Q: What is the target, and where does the antibody sit on it?

A: It is ribosomal protein L22 from Cytomitobacter, part of the large 50S subunit. The site spans a helical surface, an adjoining loop and both ends of the chain. Every structure and binding outcome here is a computed prediction, not a measurement.

Q: The target sequence is: MINRFVVAKSNKIYGKPFCFQMIARSMSGCDAHRVVGALDHMPGKYARILKTLVDSAIANAMDKGIDGSLIVDEVVVGRGKYLKRIEFKGRGRVGTKYRPFSNIRVVLKNV

The starting antibody Fv, our first template, is: VH: EVQLVQSGAEVKKPGASVKVSCKASGYIFTYDYMHWVRQAPGQGLEWMGRINTRKGKTNYAQKFQGRVTMTRDTSISTAYMELSRLRSDDTAVYYCAREDLRYWGQGTLVTVSS VL: QSVLTQPPSVSEAPRQRVTISCSGSSSNIGVEDVHWYQQLPGKAPKLLIYYNNKRPAGVSDRFSGSKSGTSASLAISGLQSEDEADYYCAAPDSSTETWVFGGGTKLTVL

Folding the sequences together gives this model.
């Protein structure tokens, strides 16, 4: 049985899961080459990080000797831990600062 | 639009070498293997080998081991196939192809004659 | 010498159905997917069927493929004169880490 799926994942990525999910929703079902091209034209760290993951998944496929068309089968964005931080806002006030982290899994399918 | 454009026809003498180029456009060159397939006049298709364009690793058909060299230049999105110690039975049309042989170049006629 | 075995030729009348066989081994067709190519006279090969039974965009549903065991089959229904061509099967070979072709089948529409 031929394994037609290839995975790349990265955990504890600094970034909001919602922002990754907004981009990821448009990736599913699309040709991986086109997805990388589209992400390359988008500004911001969220696009860059997703592009790097798709590139890694493609490299993993080639390392396995997989040839042919690759589509994005799914992009799973999970909520990672957040880092709670106390900051002082002056005049005796105290605020809370959150540093969100995400876990991302990109699955490509050889079609 | 995916395009694979090959170098022009060549005439060679026995014992010489030939190097055929295949320039790719319309996709990210380093995301796919490049294959080379030949077809002698009136004969069937014969797979020669492939190259991982990202890392340069090659796989050759046993028949061509020791005579074929496949390379690429990622800066110009071009793959190369060089066949050495040519014989008259190497006369063929040479094709590059990608994506499980889905997209093919136009072919390059190499004629080996004395 | 092709690694995959195809009949050298097949023929059938217009509007009828023809099948083209492709016989391989446990190291290729038995464990790998089969692809089919159509080659019109003087042209480069064109992908017709990939991954045993899938058609690329623009290929008529008159063409279908199947695989069973170490053999594959291309079926062409509703034969038309423009279907006259050479047809090749191909597959990876896991034992050699190479690709192998069939010898080709010339289809004649009578």
């Amino acid at each position: 049985m031929i394994n037609r799926f290839v995975v790349a994942k990265s955990n504890k990525i600094y970034g909001k899961p919602f922002c990754f999910q907004m981009i990821a929703r448009s990736m599913s079902g699309c040709d991986a080459h086109r997805v990388v091209g589209a992400l390359d034209h988008m500004p911001g760290k969220y696009a860059r990080i997703l592009k790097t993951l798709v590139d890694s998944a493609i490299a993993n496929a080639m390392d396995k000797g997989i040839d042919g068309s690759l589509i994005v089968d799914e992009v799973v964005v999970g909520r990672g831990k957040y880092l709670k931080r106390i900051e002082f806002k002056g005049r005796g006030r105290v605020g809370t600062k959150y540093r969100p982290f995400s876990n991302i899994r990109v699955v490509l399918k050889n079609v | 639009e995916v395009q694979l454009v090959q170098s022009g026809a060549e005439v060679k003498k026995p014992g010489a070498s030939v190097k055929v180029s295949c320039k790719a456009s319309g996709y990210i060159f380093t995301y796919d293997y490049m294959h080379w397939v030949r077809q002698a006049p009136g004969q069937g298709l014969e797979w020669m080998g492939r190259i991982n364009t990202r890392k340069g690793k090659t796989n050759y058909a046993q028949k061509f081991q020791g005579r074929v060299t496949m390379t690429r230049d990622t800066s110009i999105s071009t793959a190369y196939m060089e066949l050495s110690r040519l014989r008259s039975d190497d006369t063929a049309v040479y094709y590059c192809a990608r994506e499980d042989l889905r997209y093919w170049g136009q072919g390059t006629l190499v004629t080996v004659s004395s | 010498q092709s690694v995959l075995t195809q009949p050298p030729s097949v023929s059938e009348a217009p509007r009828q159905r023809v099948t083209i066989s492709c016989s391989g081994s446990s190291s290729n067709i038995g464990v790998e997917d089969v692809h089919w190519y159509q080659q019109l006279p003087g042209k480069a090969p064109k992908l017709l069927i990939y991954y045993n039974n899938k058609r690329p965009a623009g290929v008529s549903d008159r063409f279908s493929g199947s695989k069973s065991g170490t053999s594959a089959s291309l079926a062409i229904s509703g034969l038309q004169s423009e279907d006259e061509a050479d047809y090749y099967c191909a597959a990876p070979d896991s034992s050699t880490e190479t690709w192998v072709f069939g010898g080709g089948t010339k289809l004649t529409v009578l």

Numbering runs sequentially along each chain. What happens with heavy Tyr31→Phe and Arg54→Gly?

A: Heavy Tyr31 lies against target His33, Val36 and Ile58 and hydrogen-bonds to Asp55. Heavy Arg54 forms a salt bridge with that same aspartate and rests on target Ala59 and Met62. Predicted affinity is lower, and the variant has no reliable pose. Removing both polar partners of target Asp55 is a likely cause.

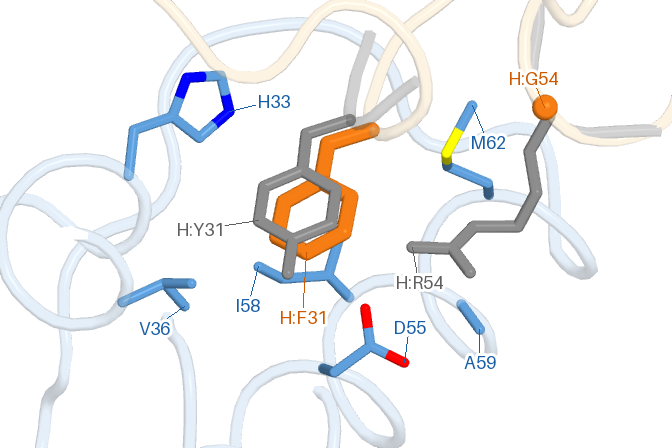
Heavy Tyr31→Phe and Arg54→Gly are overlaid on the template pose near target His33, Asp55 and Met62, with old side chains gray, new ones orange and target residues blue. These views use one predicted model apiece and draw its polar contacts as dashes; the text counts only contacts that most of the models share.

Q: What about heavy Tyr33→Ile and Arg50→Gln with light Tyr50→Lys?

A: Heavy Tyr33 covers target Met62, Gly65 and Asp67, bonding to the Met62 backbone. Heavy Arg50 pairs with target Asp67 and bonds to the Gly65 backbone, while light Tyr50 grazes target Val111. This variant is expected to be a far weaker binder. It cannot be placed confidently, perhaps because the target loop loses both an aromatic cover and a countercharge.

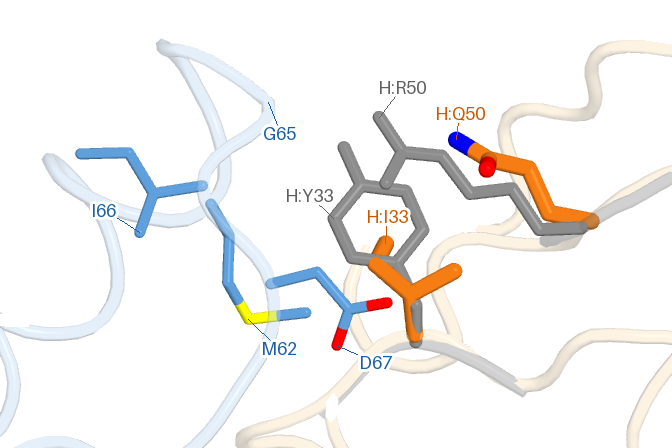
Heavy Tyr33→Ile and Arg50→Gln are overlaid on the template pose beside target Met62, Gly65 and Asp67.

Q: And heavy Thr30→Met and Arg54→Asp with light Asp33→Gln?

A: Heavy Thr30 only brushes target Met62, but heavy Arg54 and light Asp33 form salt bridges with target Asp55 and Arg4, respectively. The replacements are predicted to impair binding severely, and no dependable pose emerges. Losing both charge pairs and putting an acid near target Asp55 could explain this.

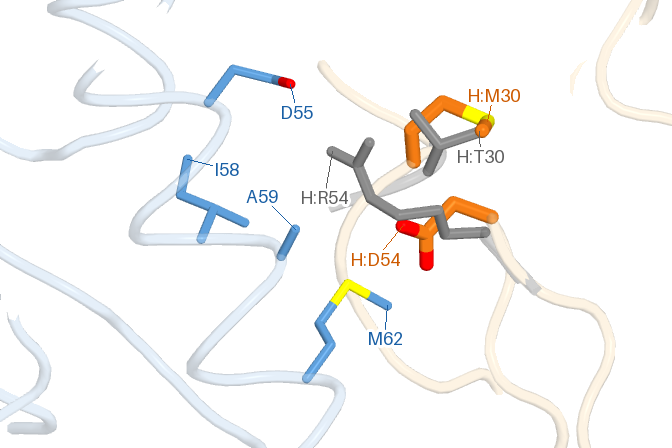
Heavy Arg54→Asp and Thr30→Met are overlaid on the template pose near target Asp55 and Met62.

Q: What does heavy Glu99→Asn do?

A: This CDR-H3 glutamate lies against target Gly68 and Ser69, hydrogen-bonding to the serine. Predicted affinity is much higher, and the variant becomes the template. Asparagine keeps that bond, and new ones link heavy Tyr33 to target Asp67, heavy Asp100 to target Gly68, and heavy Arg102 to target Ser69. A shorter, neutral side chain probably settles more easily beside this acidic loop.

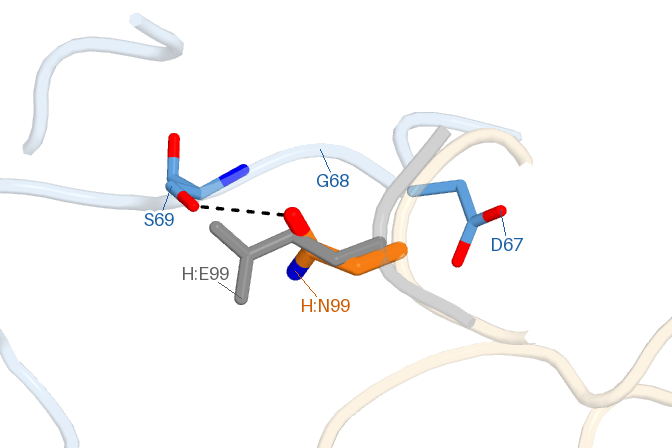
Heavy Glu99→Asn is shown with target Asp67, Gly68 and Ser69.

Q: How does heavy Arg102→Ser fare?

A: The arginine hydrogen-bonds to target Ser69 and the Val111 backbone. The variant is expected to be a weaker binder. Serine, apparently too short, makes no lasting contact, and the recently gained bonds from heavy Tyr33 and Asp100 disappear, although light Tyr51 picks up the target Val111 backbone.

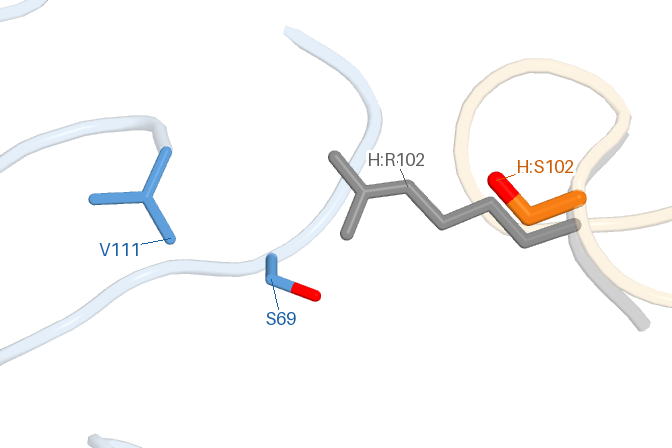
Heavy Arg102→Ser is shown with target Ser69 and Val111.

Q: And heavy Asp100→Thr?

A: The aspartate bonds to target Gly68 and, through its own backbone, to target Asp67, bringing two negative charges close. Predicted affinity is about the same, so the template stays. Threonine keeps the backbone bond, but other contacts go, including heavy Arg102 with target Ser69. Those losses may cancel the relief from repulsion.

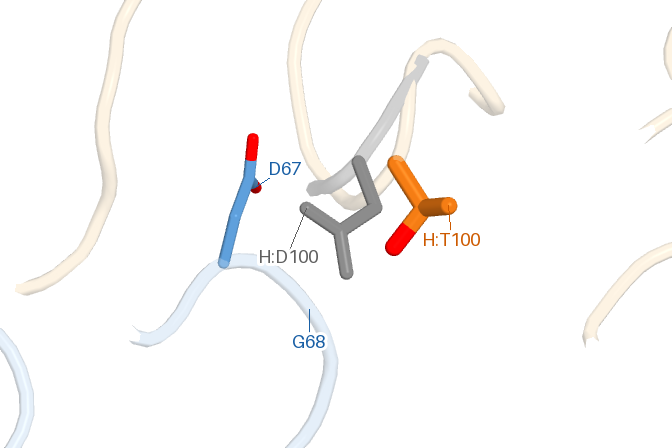
Heavy Asp100→Thr appears beside target Asp67 and Gly68.

Q: What about heavy Tyr33→Glu?

A: The ring rests on target Met62, Gly65 and Asp67. Predicted affinity is far lower, with no trustworthy pose. Glutamate likely sacrifices that broad packing while repelling target Asp67.

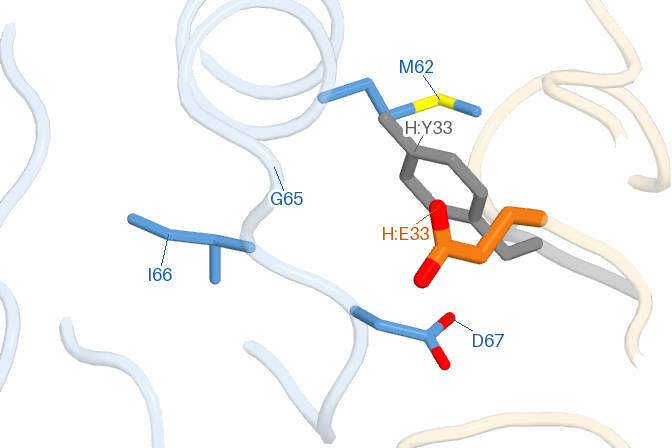
Heavy Tyr33→Glu is overlaid on the template pose near target Met62, Gly65 and Asp67.

Q: What comes of heavy Asn52→Tyr with light Tyr50→Glu?

A: The original residues just skim target Met62 and Val111, respectively. The pair is predicted to impair binding greatly, and its placement is uncertain. Such faint contacts do not explain the loss.

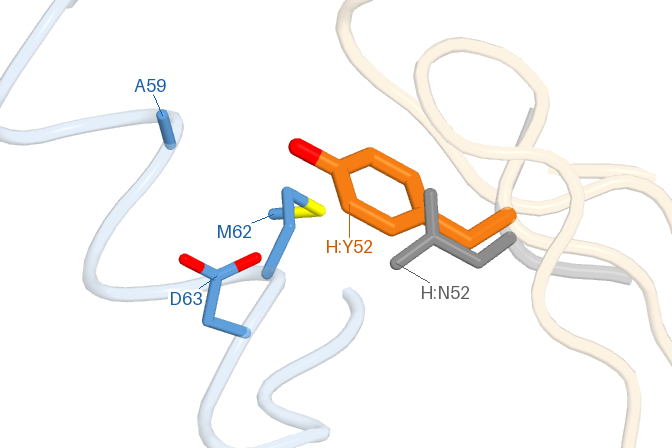
Heavy Asn52→Tyr is shown with target Ala59, Met62 and Asp63.

Q: And heavy Tyr33→Phe with heavy Asp100→Gly?

A: The tyrosine bonds to target Met62 and Asp67, and the aspartate contacts target Asp67 and Gly68. This variant is expected to be a stronger binder, and both replacements enter the template. Phenylalanine preserves the ring packing, and glycine the backbone bond to target Asp67. Heavy Arg50 regains a salt bridge to that aspartate, and heavy Asn99 bonds to the target Gly68 backbone. Removing an acid may help, but threonine did that without a gain, so glycine's flexibility or the phenylalanine may also matter.

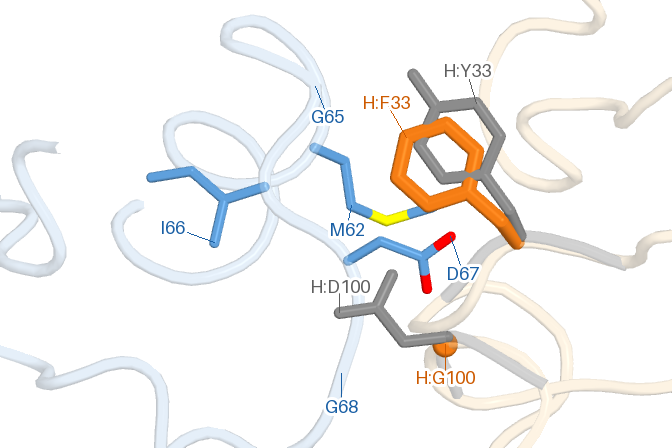
Heavy Tyr33→Phe and Asp100→Gly appear with target Met62, Asp67 and Gly68.

Q: How about heavy Asn52→Asp and Arg54→Leu?

A: Both now touch target Met62, and the arginine also meets target Ala59 and pairs with Asp55. Predicted affinity is much lower, and no clear pose is found. Dropping a positive charge and adding a negative one probably suits this acidic helix poorly.

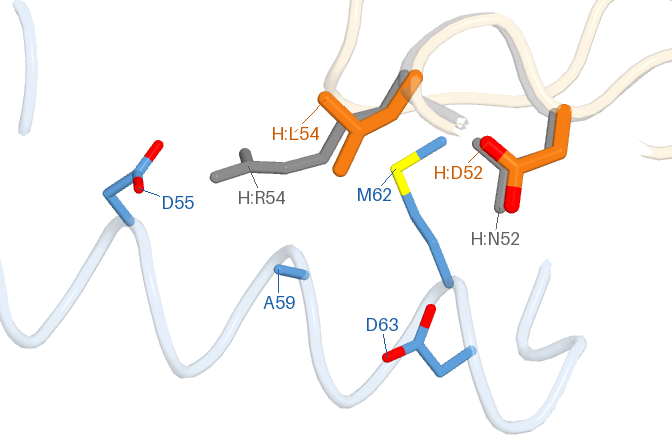
Heavy Arg54→Leu and Asn52→Asp are overlaid on the template pose near target Asp55, Met62 and Asp63.

Q: What happens with heavy Thr30→Ser and Tyr31→Ala?

A: The threonine grazes target Met62, while the tyrosine spans target His33, Val36, Asp55 and Ile58. A far weaker binder is expected. Serine behaves much like threonine, but alanine hardly reaches target Ile58 and Met62, and heavy Ile28 leaves target Val36. The missing ring is the likelier cause, though it is not tested alone.

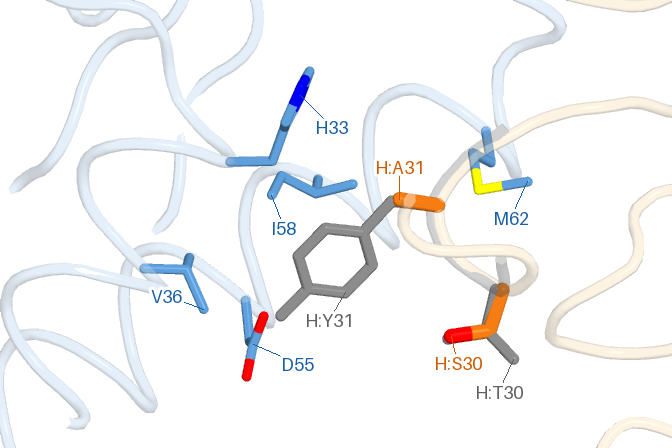
Heavy Tyr31→Ala and Thr30→Ser appear with target His33, Val36, Asp55 and Ile58.

Q: And heavy Thr30→His and Gly100→Leu with light Asp33→Lys?

A: In that order, the old residues brush target Met62, bond to target Asp67 and pair with target Arg4. Predicted binding is essentially unchanged, and the template is kept. Histidine makes only faint contact, leucine keeps the backbone bond and leans on target Asp67 and Gly68, and lysine meets target Met1. The new packing may offset the lost salt bridges to target Arg4 and Asp67.

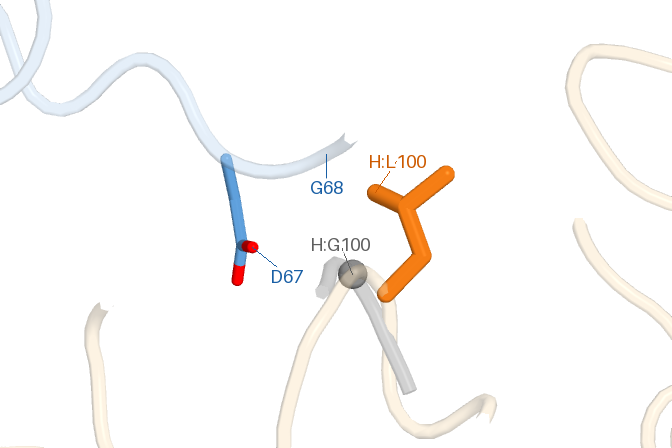
Heavy Gly100→Leu is shown beside target Asp67 and Gly68.

Q: What about heavy Asp32→Glu with light Val31→Ser and Pro56→His?

A: Heavy Asp32 sits near the like charge of target Asp67, and neither light residue has a stable contact. The replacements are predicted to improve binding, and all three join the template. Heavy Glu32 lies against target His33, which also gains a bond from the heavy Ile28 backbone. Light Ser31 bonds backbone to backbone with target Met1, while light His56 stays unengaged. These gains and reduced repulsion plausibly outweigh a lost bond between heavy Asn99 and target Gly68, but no single replacement can be credited.

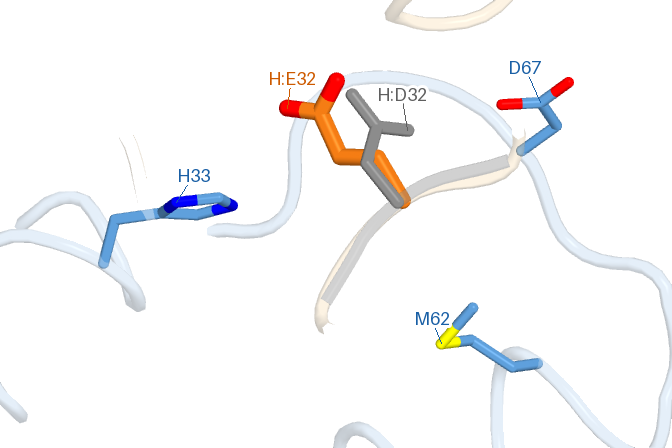
Heavy Asp32→Glu appears with target His33, Met62 and Asp67.

Q: How do heavy Tyr31→His, Phe33→Tyr and Arg102→Phe fare?

A: Heavy Tyr31 bonds to target Asp55, heavy Phe33 covers the target loop, and heavy Arg102 bonds to target Ser69 and Val111. Predicted affinity is far lower. Histidine loses target Asp55, heavy Phe102 finds no steady partner, and heavy Tyr27 and Ile28 release target His33. The restored tyrosine bond to the target Met62 backbone apparently cannot compensate.

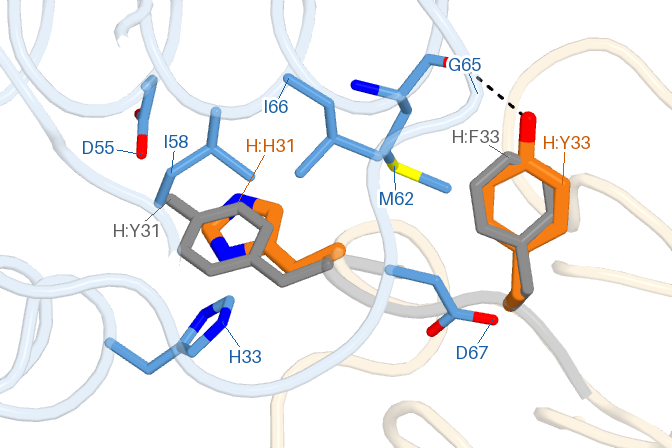
Heavy Tyr31→His and Phe33→Tyr are shown with target His33, Asp55, Met62 and Asp67.

Q: And heavy Ile28→Leu with heavy Asn99→Pro?

A: The isoleucine touches target Val36 and bonds through its backbone to target His33; the asparagine bonds to target Ser69. The variant is expected to be a much weaker binder. Leucine keeps the packing and proline rests on target Asp67 and Gly68, but both hydrogen bonds vanish. Their loss, or proline's constraint on CDR-H3, may be responsible.

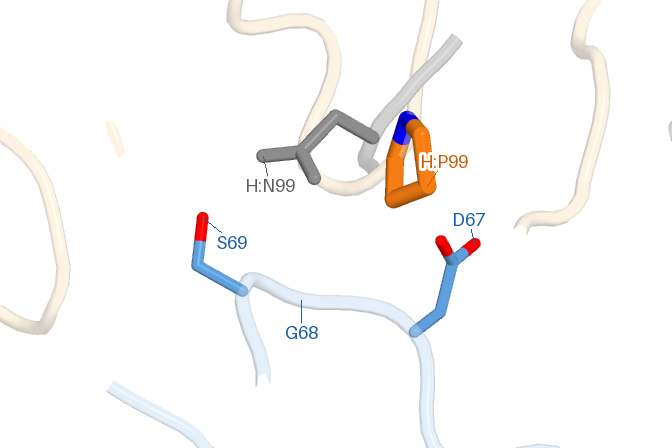
Heavy Asn99→Pro appears beside target Asp67, Gly68 and Ser69.

Q: Which design is best overall?

A: It carries heavy Asp32→Glu, Tyr33→Phe, Glu99→Asn and Asp100→Gly, plus light Val31→Ser and Pro56→His. Its interface is confidently modelled, and predicted affinity is far higher than at the start. Its sequence is: VH: EVQLVQSGAEVKKPGASVKVSCKASGYIFTYEFMHWVRQAPGQGLEWMGRINTRKGKTNYAQKFQGRVTMTRDTSISTAYMELSRLRSDDTAVYYCARNGLRYWGQGTLVTVSS VL: QSVLTQPPSVSEAPRQRVTISCSGSSSNIGSEDVHWYQQLPGKAPKLLIYYNNKRHAGVSDRFSGSKSGTSASLAISGLQSEDEADYYCAAPDSSTETWVFGGGTKLTVL

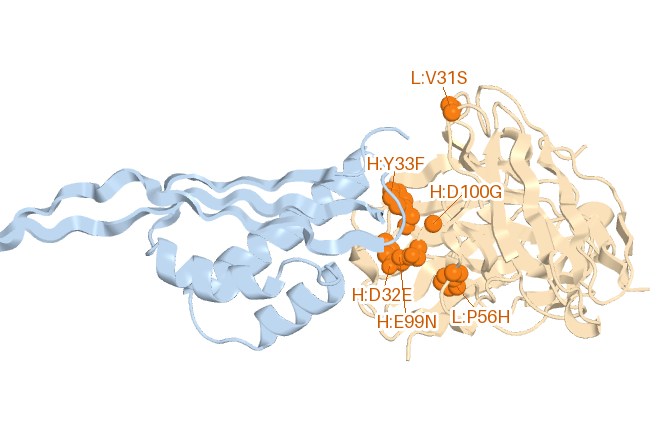
The final complex shows the target in pale blue and the antibody in pale orange, with changed side chains as orange spheres.

Q: What does this target want from a binder?

A: The predictions favor tyrosine at heavy 31, combining packing with a bond to target Asp55, and an aromatic ring at heavy 33, where the hydroxyl appears dispensable. They favor positive partners for the target's acids: heavy Arg54 for Asp55, heavy Lys55 for Asp63 and heavy Arg50 for Asp67. Near target Ser69, they prefer neutral asparagine at heavy 99 and arginine's reach at heavy 102. Heavy 100 bonds through its backbone and tolerates several side chains, while light Ser31, Asp33 and Tyr51 engage the target's chain ends. The changes to avoid are those that strip away the heavy-chain rings or arginines, or add negative charge facing the acidic helix and loop.